The target was the Tat pathway signal sequence domain protein from Rhodobacterales.

Target sequence: MSVRIKPAQALGLVAALLAVTTPAFAQEEGAAPAAPSITVELNNTAQQGDACQLTFLLGHTLDDAIDALVLETVLLTTDGAVDRLTLFDMRDLPASRSRVRQFNVPNLSCASLGQVLINGVATCQGAGLSPAICAGALSLSTRTEIEVLG

Starting binder: MKFSFKGKEFEAKVYERRYRRKKDGKEYITILFVFPSPNMTEEEAKELLEELAKEVAKELGEEWELAEKEVFKLLKGYLLLLKFKKQ

Folding the sequences together gives this model.
């Protein structure tokens, strides 16, 4: 018996997967006024020659600026393959202001990009911050046809 | 989702997507197992992928054929990919 999976969680083939793996339930536990969040929205994609330009809109509810934020991401194709692992350097995020960050991903057709997985936080610098704290505060969304997972 | 393997316990976020690929018109299931555990070794990741491939194949049944399996190194841990094609 090399792998053990509980029957109610028998891989995502069962509709119960959404009931087992919903991050939304974990977000509600924080019932504190306006739980701290770092918002990351995939706002747009645009083909720029042989590169796919990804446009992110970022913000946060923290009292102080985030001095450095680097996200580890996995780009997945519409064919269900991993295209690449890449780091997106979001740089600093001032308090009470949104930032637009653009990245040209070389040798990528935007039409072939199926999902963006925000796998984790490689760097998070600021008052009282760490990669683990920032990862727990991420709030992900998209305005595009491309899903953002994480 | 928690997995027991070789006396160790690993936890993964699991992402599953069923889709029809435009290129060939066939149905596929892609499953990603994201293990953020720094205590997983590459050899354990490869062995776990082989066991997961067998277990998923049994759950899916004979109408689904394993088309692809791969291990990807993350900054911390591993991403294990399985892709099945409907026969």
């Amino acid at each position: 018996m090399s792998v053990r999976i509980k029957p109610a969680q028998a891989l995502g083939l069962v509709a119960a997967l959404l009931a087992v793996t919903t991050p939304a339930f974990a977000q509600e536990e924080g019932a504190a006024p306006a739980a701290p969040s770092i918002t990351v929205e995939l706002n747009n994609t645009a083909q720029q020659g042989d590169a796919c330009q990804l446009t992110f809109l970022l913000g946060h509810t923290l009292d102080d600026a985030i001095d450095a934020l680097v996200l580890e991401t996995v780009l997945l194709t519409t064919d269900g393959a991993v295209d690449r692992l890449t780091l997106f350097d979001m740089r600093d995020l001032p308090a009470s202001r949104s930032r637009v960050r653009q990245f040209n991903v070389p040798n990528l057709s935007c039409a072939s990009l199926g999902q963006v997985l925000i796998n984790g936080v490689a760097t998070c610098q600021g008052a009282g911050l760490s990669p683990a704290i920032c990862a727990g505060a991420l709030s992900l969304s998209t305005r595009t046809e491309i899903e953002v997972l994480g | 989702m928690k997995f027991s393997f070789k006396g160790k316990e690993f936890e993964a976020k699991v992402y599953e997507r069923r889709y029809r690929r435009k290129k060939d018109g066939k149905e596929y299931i892609t499953i990603l197992f994201v293990f953020p555990s720094p205590n997983m070794t590459e050899e354990e990741a490869k062995e776990l992928l082989e066991e997961l491939a067998k277990e998923v194949a049994k759950e899916l049944g004979e109408e689904w054929e394993l088309a692809e399996k791969e291990v990807f190194k993350l900054l911390k841990g591993y991403l294990l990919l399985l892709k099945f094609k409907k026969q």

Every structure and binding outcome here was computed, not measured in an experiment.

## Variant 1: positions 33, 48 and 75

With binder substitutions Phe33 to His, Leu48 to Glu and Leu75 to Val, predicted recognition of the target was far poorer than for the starting design, our first incumbent. Loop residue Leu75 had packed against target Glu72 and made a backbone hydrogen bond to it. Helical Leu48 had grazed target Val3, while Phe33 had no steady partner. The variant could not be placed reliably, so damage to the fold and to the interface were both plausible.

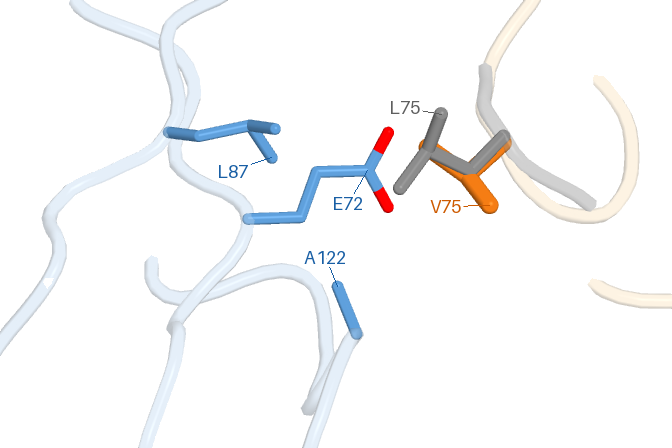
Leu75 to Val, overlaid on the earlier pose, with the old side chain gray, the new one orange, and target Glu72, Leu87 and Ala122 blue. Only one of the repeated predictions is pictured each time, with dashes for its possible hydrogen bonds; the text goes by what most predictions agree on, which may be fewer bonds.

## Variant 2: position 4

Relative to the incumbent, Ser4 to Leu left the predicted association essentially unaltered, and it was not kept. In the binder's first strand, Ser4 had shared a backbone-to-backbone hydrogen bond with target Arg4, which leucine only brushed. That bond apparently was not decisive.

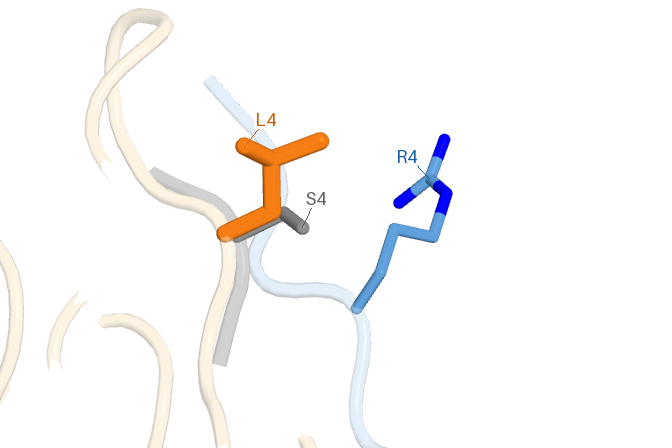
Ser4 to Leu beside target Arg4.

## Variant 3: position 51

Glu51 to Trp against the incumbent was about a tie in predicted binding, so the incumbent stayed. From the helix, Glu51 had rested against target Ser2 and Val3. Tryptophan found no lasting contact, but the pose shifted and binder Tyr19 gained packing against target Gly80, perhaps offsetting the loss.

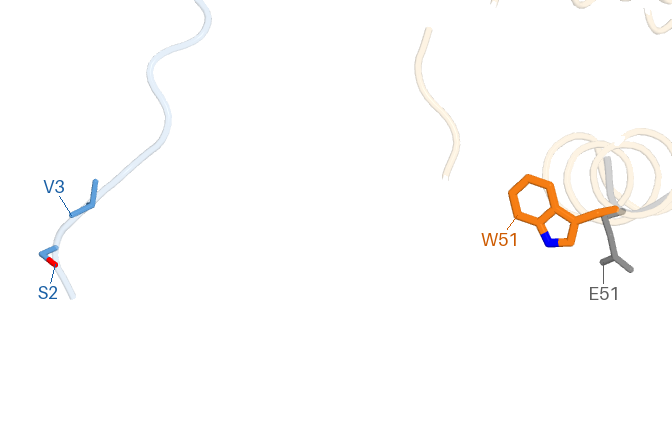
Glu51 to Trp with target Ser2 and Val3.

## Variant 4: positions 3 and 75

Phe3 to Gln with Leu75 to Asn made for a far worse predicted binder. First-strand Phe3 had lain against target Ile5, and Leu75 against target Glu72. No dependable pose emerged. Replacing hydrophobic side chains with polar amides probably cost packing, though neither substitution could be blamed alone.

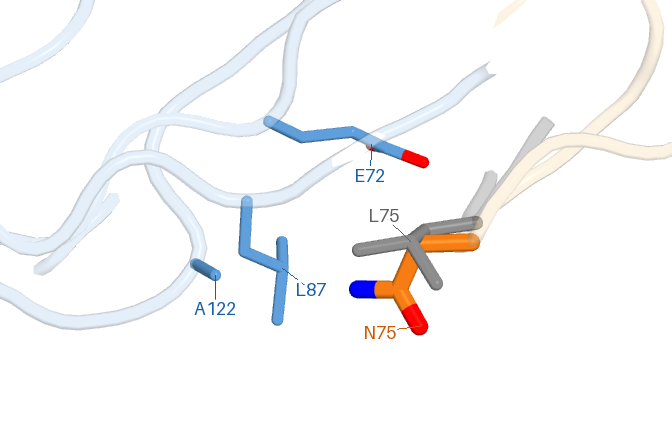
Leu75 to Asn near target Glu72, Leu87 and Ala122.

## Variant 5: positions 5, 51 and 74

In the variant carrying Phe5 to Leu, Glu51 to Asp and Leu74 to Ile, modelled recognition was poorer. The pose moved, and the shorter aspartate lost the packing against target Ser2 and Val3. Binder Leu5 still grazed Val3 but no longer Ser2, and Ile74 still met target Asn119. Together, these conservative changes may have loosened the fit.

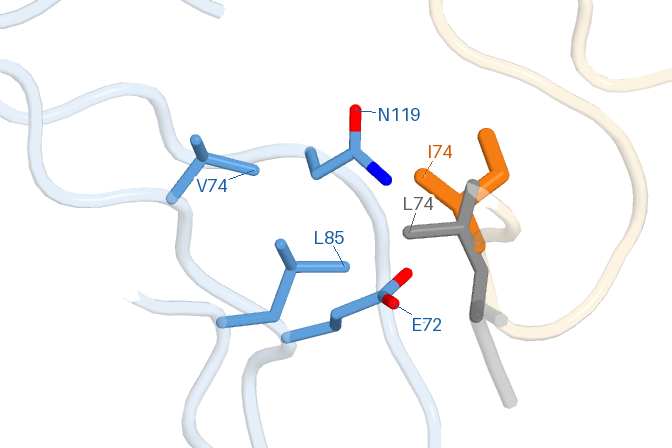
Leu74 to Ile among target Glu72, Val74, Leu85 and Asn119.

## Variant 6: positions 73 and 74

Relative to the incumbent, Lys73 to Glu with Leu74 to Asp greatly weakened the predicted association. In the binder's fourth strand, Lys73 had skimmed target Leu85, and Leu74 had packed against target Asn119. New negative charges near target Glu72 could have caused repulsion, but there was no reliable pose to confirm it.

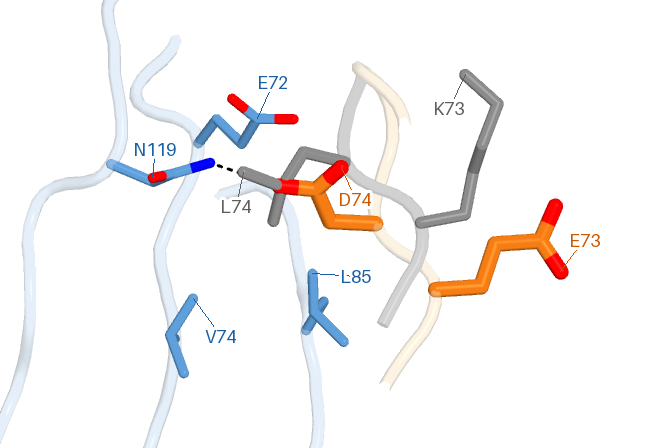
Leu74 to Asp and Lys73 to Glu with target Glu72, Val74, Leu85 and Asn119.

## Variant 7: position 30

When Thr30 to Arg faced the incumbent, the advantage in predicted binding went to the variant. Threonine, in the third strand, had scarcely reached target Gly80. Arginine packed against target Leu76 and Gly80 and hydrogen-bonded to Gln115, probably because its long aliphatic stem could cover surface while its tip reached a polar partner.

Elsewhere, binder Arg17 gained a salt bridge with target Glu147, and binder Glu55 settled against target Ile5. Arg30 was carried forward.

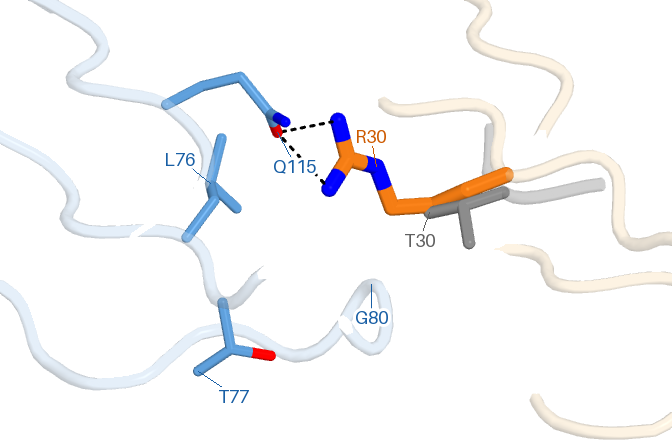
Thr30 to Arg with target Leu76, Thr77, Gly80 and Gln115.

## Variant 8: positions 23 and 81

Lys23 to Ser with Leu81 to Val made for a better predicted binder, and both were kept. Loop residue 23 gave up a salt bridge with target Asp79 for a faint touch. In the fifth strand, residue 81 still brushed target Val82 but no longer Gly80.

The gains lay elsewhere. Binder Arg21 hydrogen-bonded to the backbone of Asp79, the backbone of binder Lys22 also bonded to Asp79, and binder Leu74 packed against target Asn119, although binder Lys83 lost its bond to Asp79. Smaller side chains may have let their neighbours settle around this target loop.

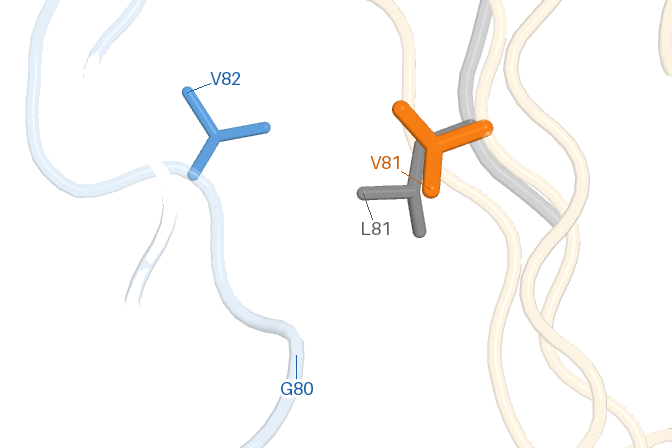
Leu81 to Val beside target Gly80 and Val82.

## Variant 9: position 73

In the Lys73 to Arg variant, predicted recognition was intact but no better, and the incumbent remained. Both positive side chains merely skimmed target Leu85, consistent with a peripheral role. Binder Glu59 gained packing against target Val14 without evident benefit.

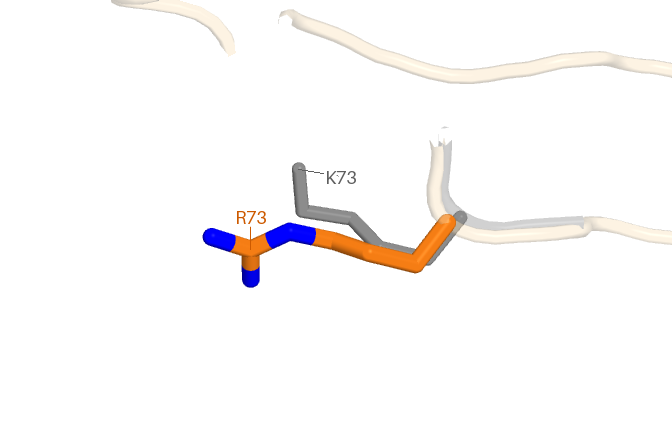
Lys73 to Arg, with no target residue near enough to be drawn.

## Variant 10: positions 2, 19 and 68

Compared with the incumbent, Lys2 to Ile, Tyr19 to Leu and Glu68 to Ile weakened the computed association. Second-strand Tyr19 had packed against target Asp79 and Gly80 and hydrogen-bonded to the Asp79 backbone. Leucine, lacking both ring and hydroxyl, only grazed that loop. Binder residue 2 stayed in light contact, and residue 68 still had no steady partner.

Binder Arg21 and Lys22 also lost their bonds to Asp79, and Arg17 its packing against target Gln115. These losses probably outweighed binder Lys83's new contacts with Asp79 and Gly80.

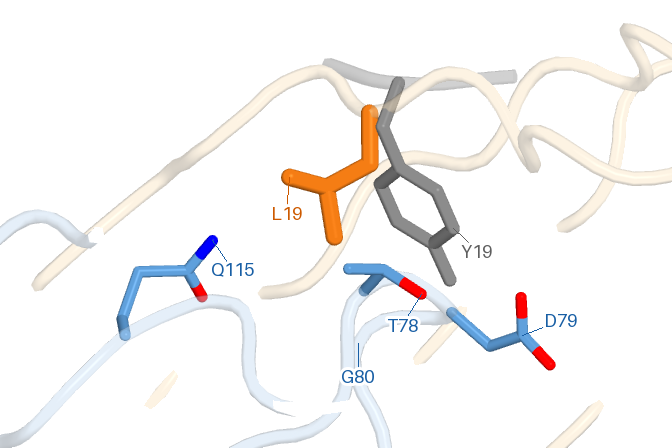
Tyr19 to Leu with target Thr78, Asp79, Gly80 and Gln115.

## Variant 11: positions 23, 55 and 73

Against Ser23 to Tyr, Glu55 to Ile and Lys73 to Phe, the incumbent held a large advantage in predicted binding. Helical Ile55 actually gained packing against target Val3 and Ile5. Tyr23 lost a faint contact with target Asp79, and Phe73 brushed target Leu85 as lysine had. The contacts did not explain so large a drop.

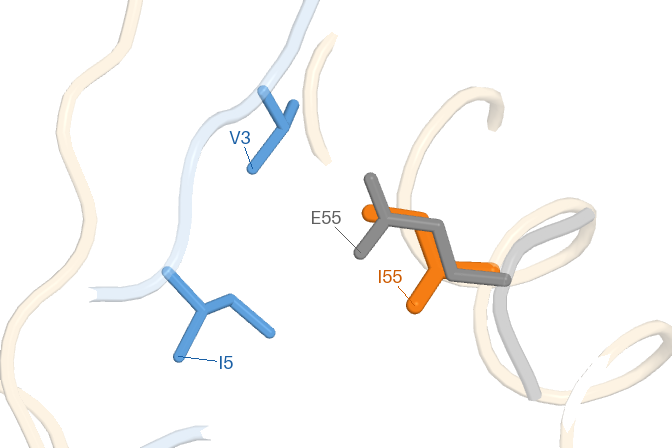
Glu55 to Ile beside target Val3 and Ile5.

## Variant 12: position 21

Arg21 to Gln alone made for a far worse predicted binder. Glutamine, in the second strand, still lay against target Asp79 but lost the hydrogen bond to its backbone. Binder Lys83 also lost its bond to the backbone of target Gly80. Arginine's reach and positive charge probably suited this acidic loop in a way a shorter, neutral amide could not.

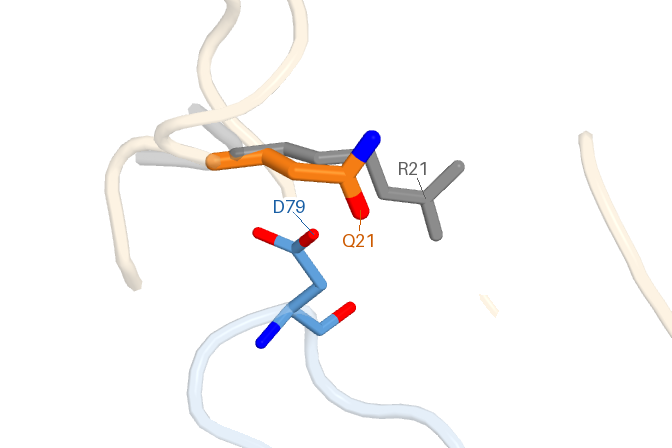
Arg21 to Gln beside target Asp79.

## Variant 13: positions 13, 17 and 55

With Lys13 to Ala, Arg17 to His and Glu55 to Gln, modelled recognition was far poorer. In the second strand, His17 packed against target Gln115 and Leu149, but offered target Glu147 a hydrogen bond in place of a salt bridge. Ala13 lost a light touch on target Gly150, while Gln55 packed against target Val3 and bonded to its backbone. The lost charge pair was a plausible cause, though it was not tested alone.

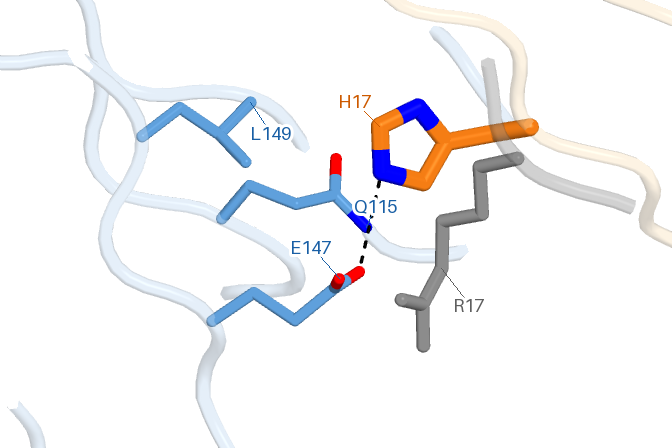
Arg17 to His with target Gln115, Glu147 and Leu149.

## Variant 14: positions 2, 34 and 72

Relative to the incumbent, Lys2 to Ile, Val34 to Thr and Phe72 to His strengthened the predicted association, and all three were carried forward. First-strand Ile2 packed against target Lys6, possibly relieving repulsion between the lysines. Thr34 still grazed target Leu117 and Asn119, and His72 kept the packing against target Val82 but not Leu85.

Binder Tyr15 gained contact with target Gly150, while Tyr19 lost its bond to target Asp79. No single substitution earned the credit, and Ile2 had also appeared in a losing combination.

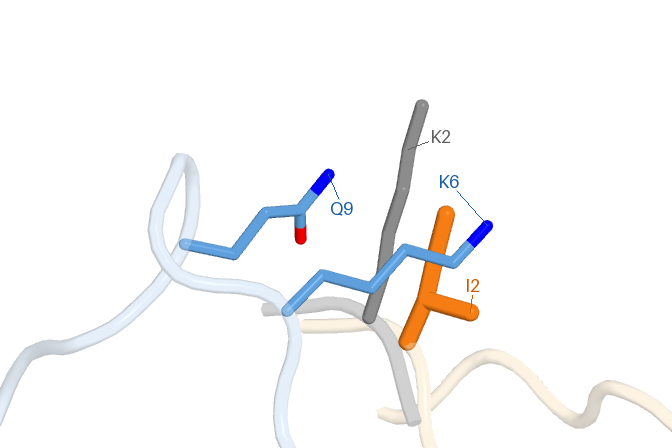
Lys2 to Ile near target Lys6 and Gln9.

## Variant 15: positions 1 and 72

With binder Met1 to Arg and His72 to Leu, the advantage in predicted binding stayed with the incumbent. Methionine had packed against target Ile5, Gln9 and Leu11, whereas arginine kept only Ile5. Leu72 still met target Val82. Binder Leu74 lost its packing against target Leu85, though Tyr19 regained its bond to target Asp79. A charged side chain at position 1 may have suited its largely hydrophobic patch poorly.

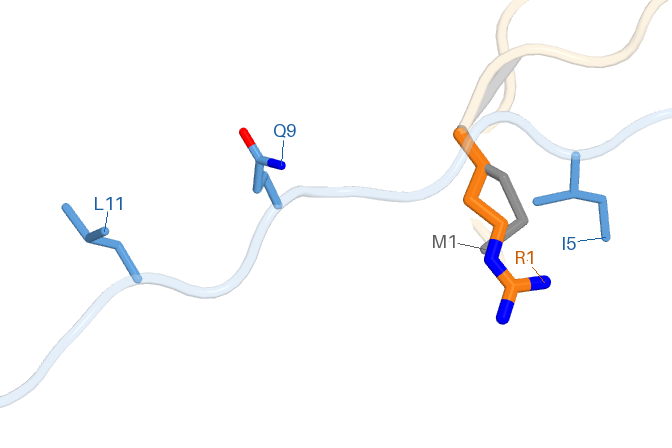
Met1 to Arg with target Ile5, Gln9 and Leu11.

## Variant 16: positions 3, 59 and 75

Phe3 to Tyr, Glu59 to Ile and Leu75 to Phe made for a worse predicted binder. Phe3 had packed against target Val3 and Ile5, and helical Glu59 against target Leu13 and Val14. In a shifted pose, both replacements only brushed Ile5. Phe75 still rested on target Glu72 but lost the backbone hydrogen bond and the packing against target Leu87. Every site gave something up, so any could have contributed.

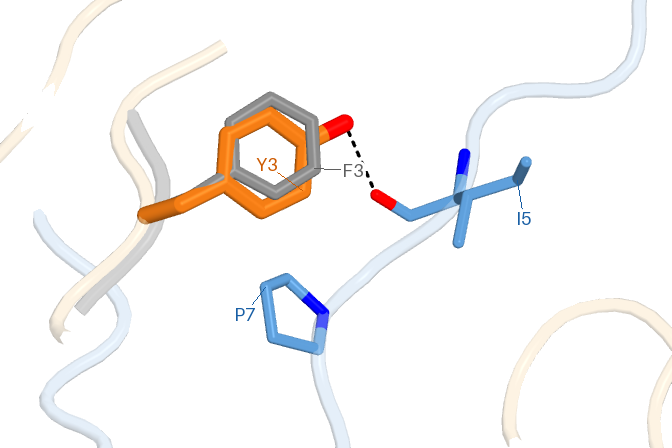
Phe3 to Tyr near target Ile5 and Pro7, with the old binder overlaid on the new pose.

## Variant 17: positions 15, 31 and 52

In the variant with Tyr15 to Asn, Ile31 to Met and Leu52 to Ile, predicted recognition was far poorer. Second-strand Tyr15 had covered target Leu117, Leu149 and Gly150, whereas the small, polar asparagine held only Leu149. Met31 reached target Leu17, and Ile52 lost a slight contact with target Val3.

Binder Arg30 and Leu32 both stopped packing against target Leu76, although Tyr19 recovered its bond to target Asp79. Reduced hydrophobic coverage of the target's strands was a likely explanation.

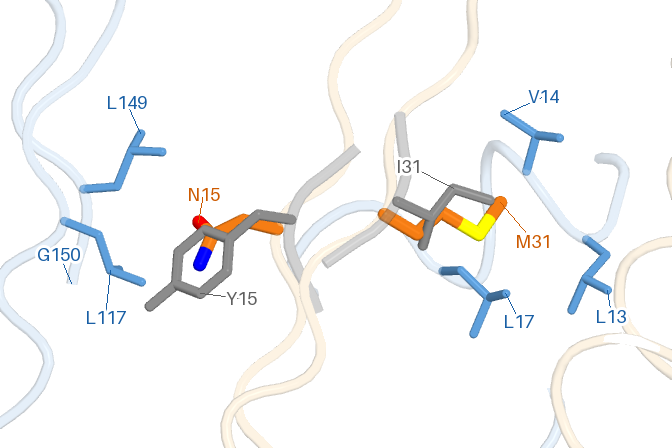
Tyr15 to Asn and Ile31 to Met with target Leu13, Val14, Leu17, Leu117, Leu149 and Gly150.

## The final design and what the predictions favored

The overall best was variant 14, predicted to bind far better than the start, with a confidently modelled interface. It carried Lys2 to Ile, Lys23 to Ser, Thr30 to Arg, Val34 to Thr, Phe72 to His and Leu81 to Val.

Final binder: MIFSFKGKEFEAKVYERRYRRKSDGKEYIRILFTFPSPNMTEEEAKELLEELAKEVAKELGEEWELAEKEVHKLLKGYLLVLKFKKQ

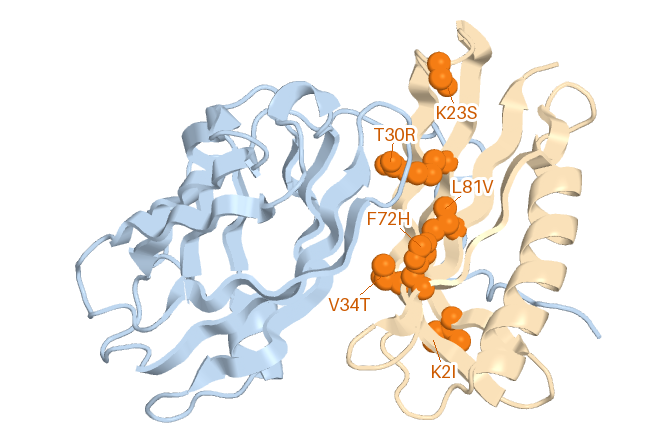
The final complex, with the target pale blue, the binder pale orange and the side chains that differ from the start as orange spheres.

The predictions favored long, positive side chains around the target's Asp79 loop and nearby strands. Single substitutions supported binder Arg21, facing Asp79, and Arg30, reaching Leu76, Gly80 and Gln115. Binder Arg17, paired with target Glu147, had less direct support.

Combined substitutions suggested keeping aromatic binder Tyr15 over target Leu117 and Leu149, and Tyr19 against the Asp79 loop. They also favored hydrophobic binder Met1 and Phe3 along the target's N-terminal segment, and leucines at binder positions 74 and 75 near target Glu72.

The predictions argued against shortening those arginines, making the hydrophobic contacts polar, or adding acids near target Glu72. Extra packing from the binder's helix was no guarantee of improvement. The favored design combined hydrophobic coverage of the target's strands and N-terminal segment with hydrogen bonds to its acidic loop.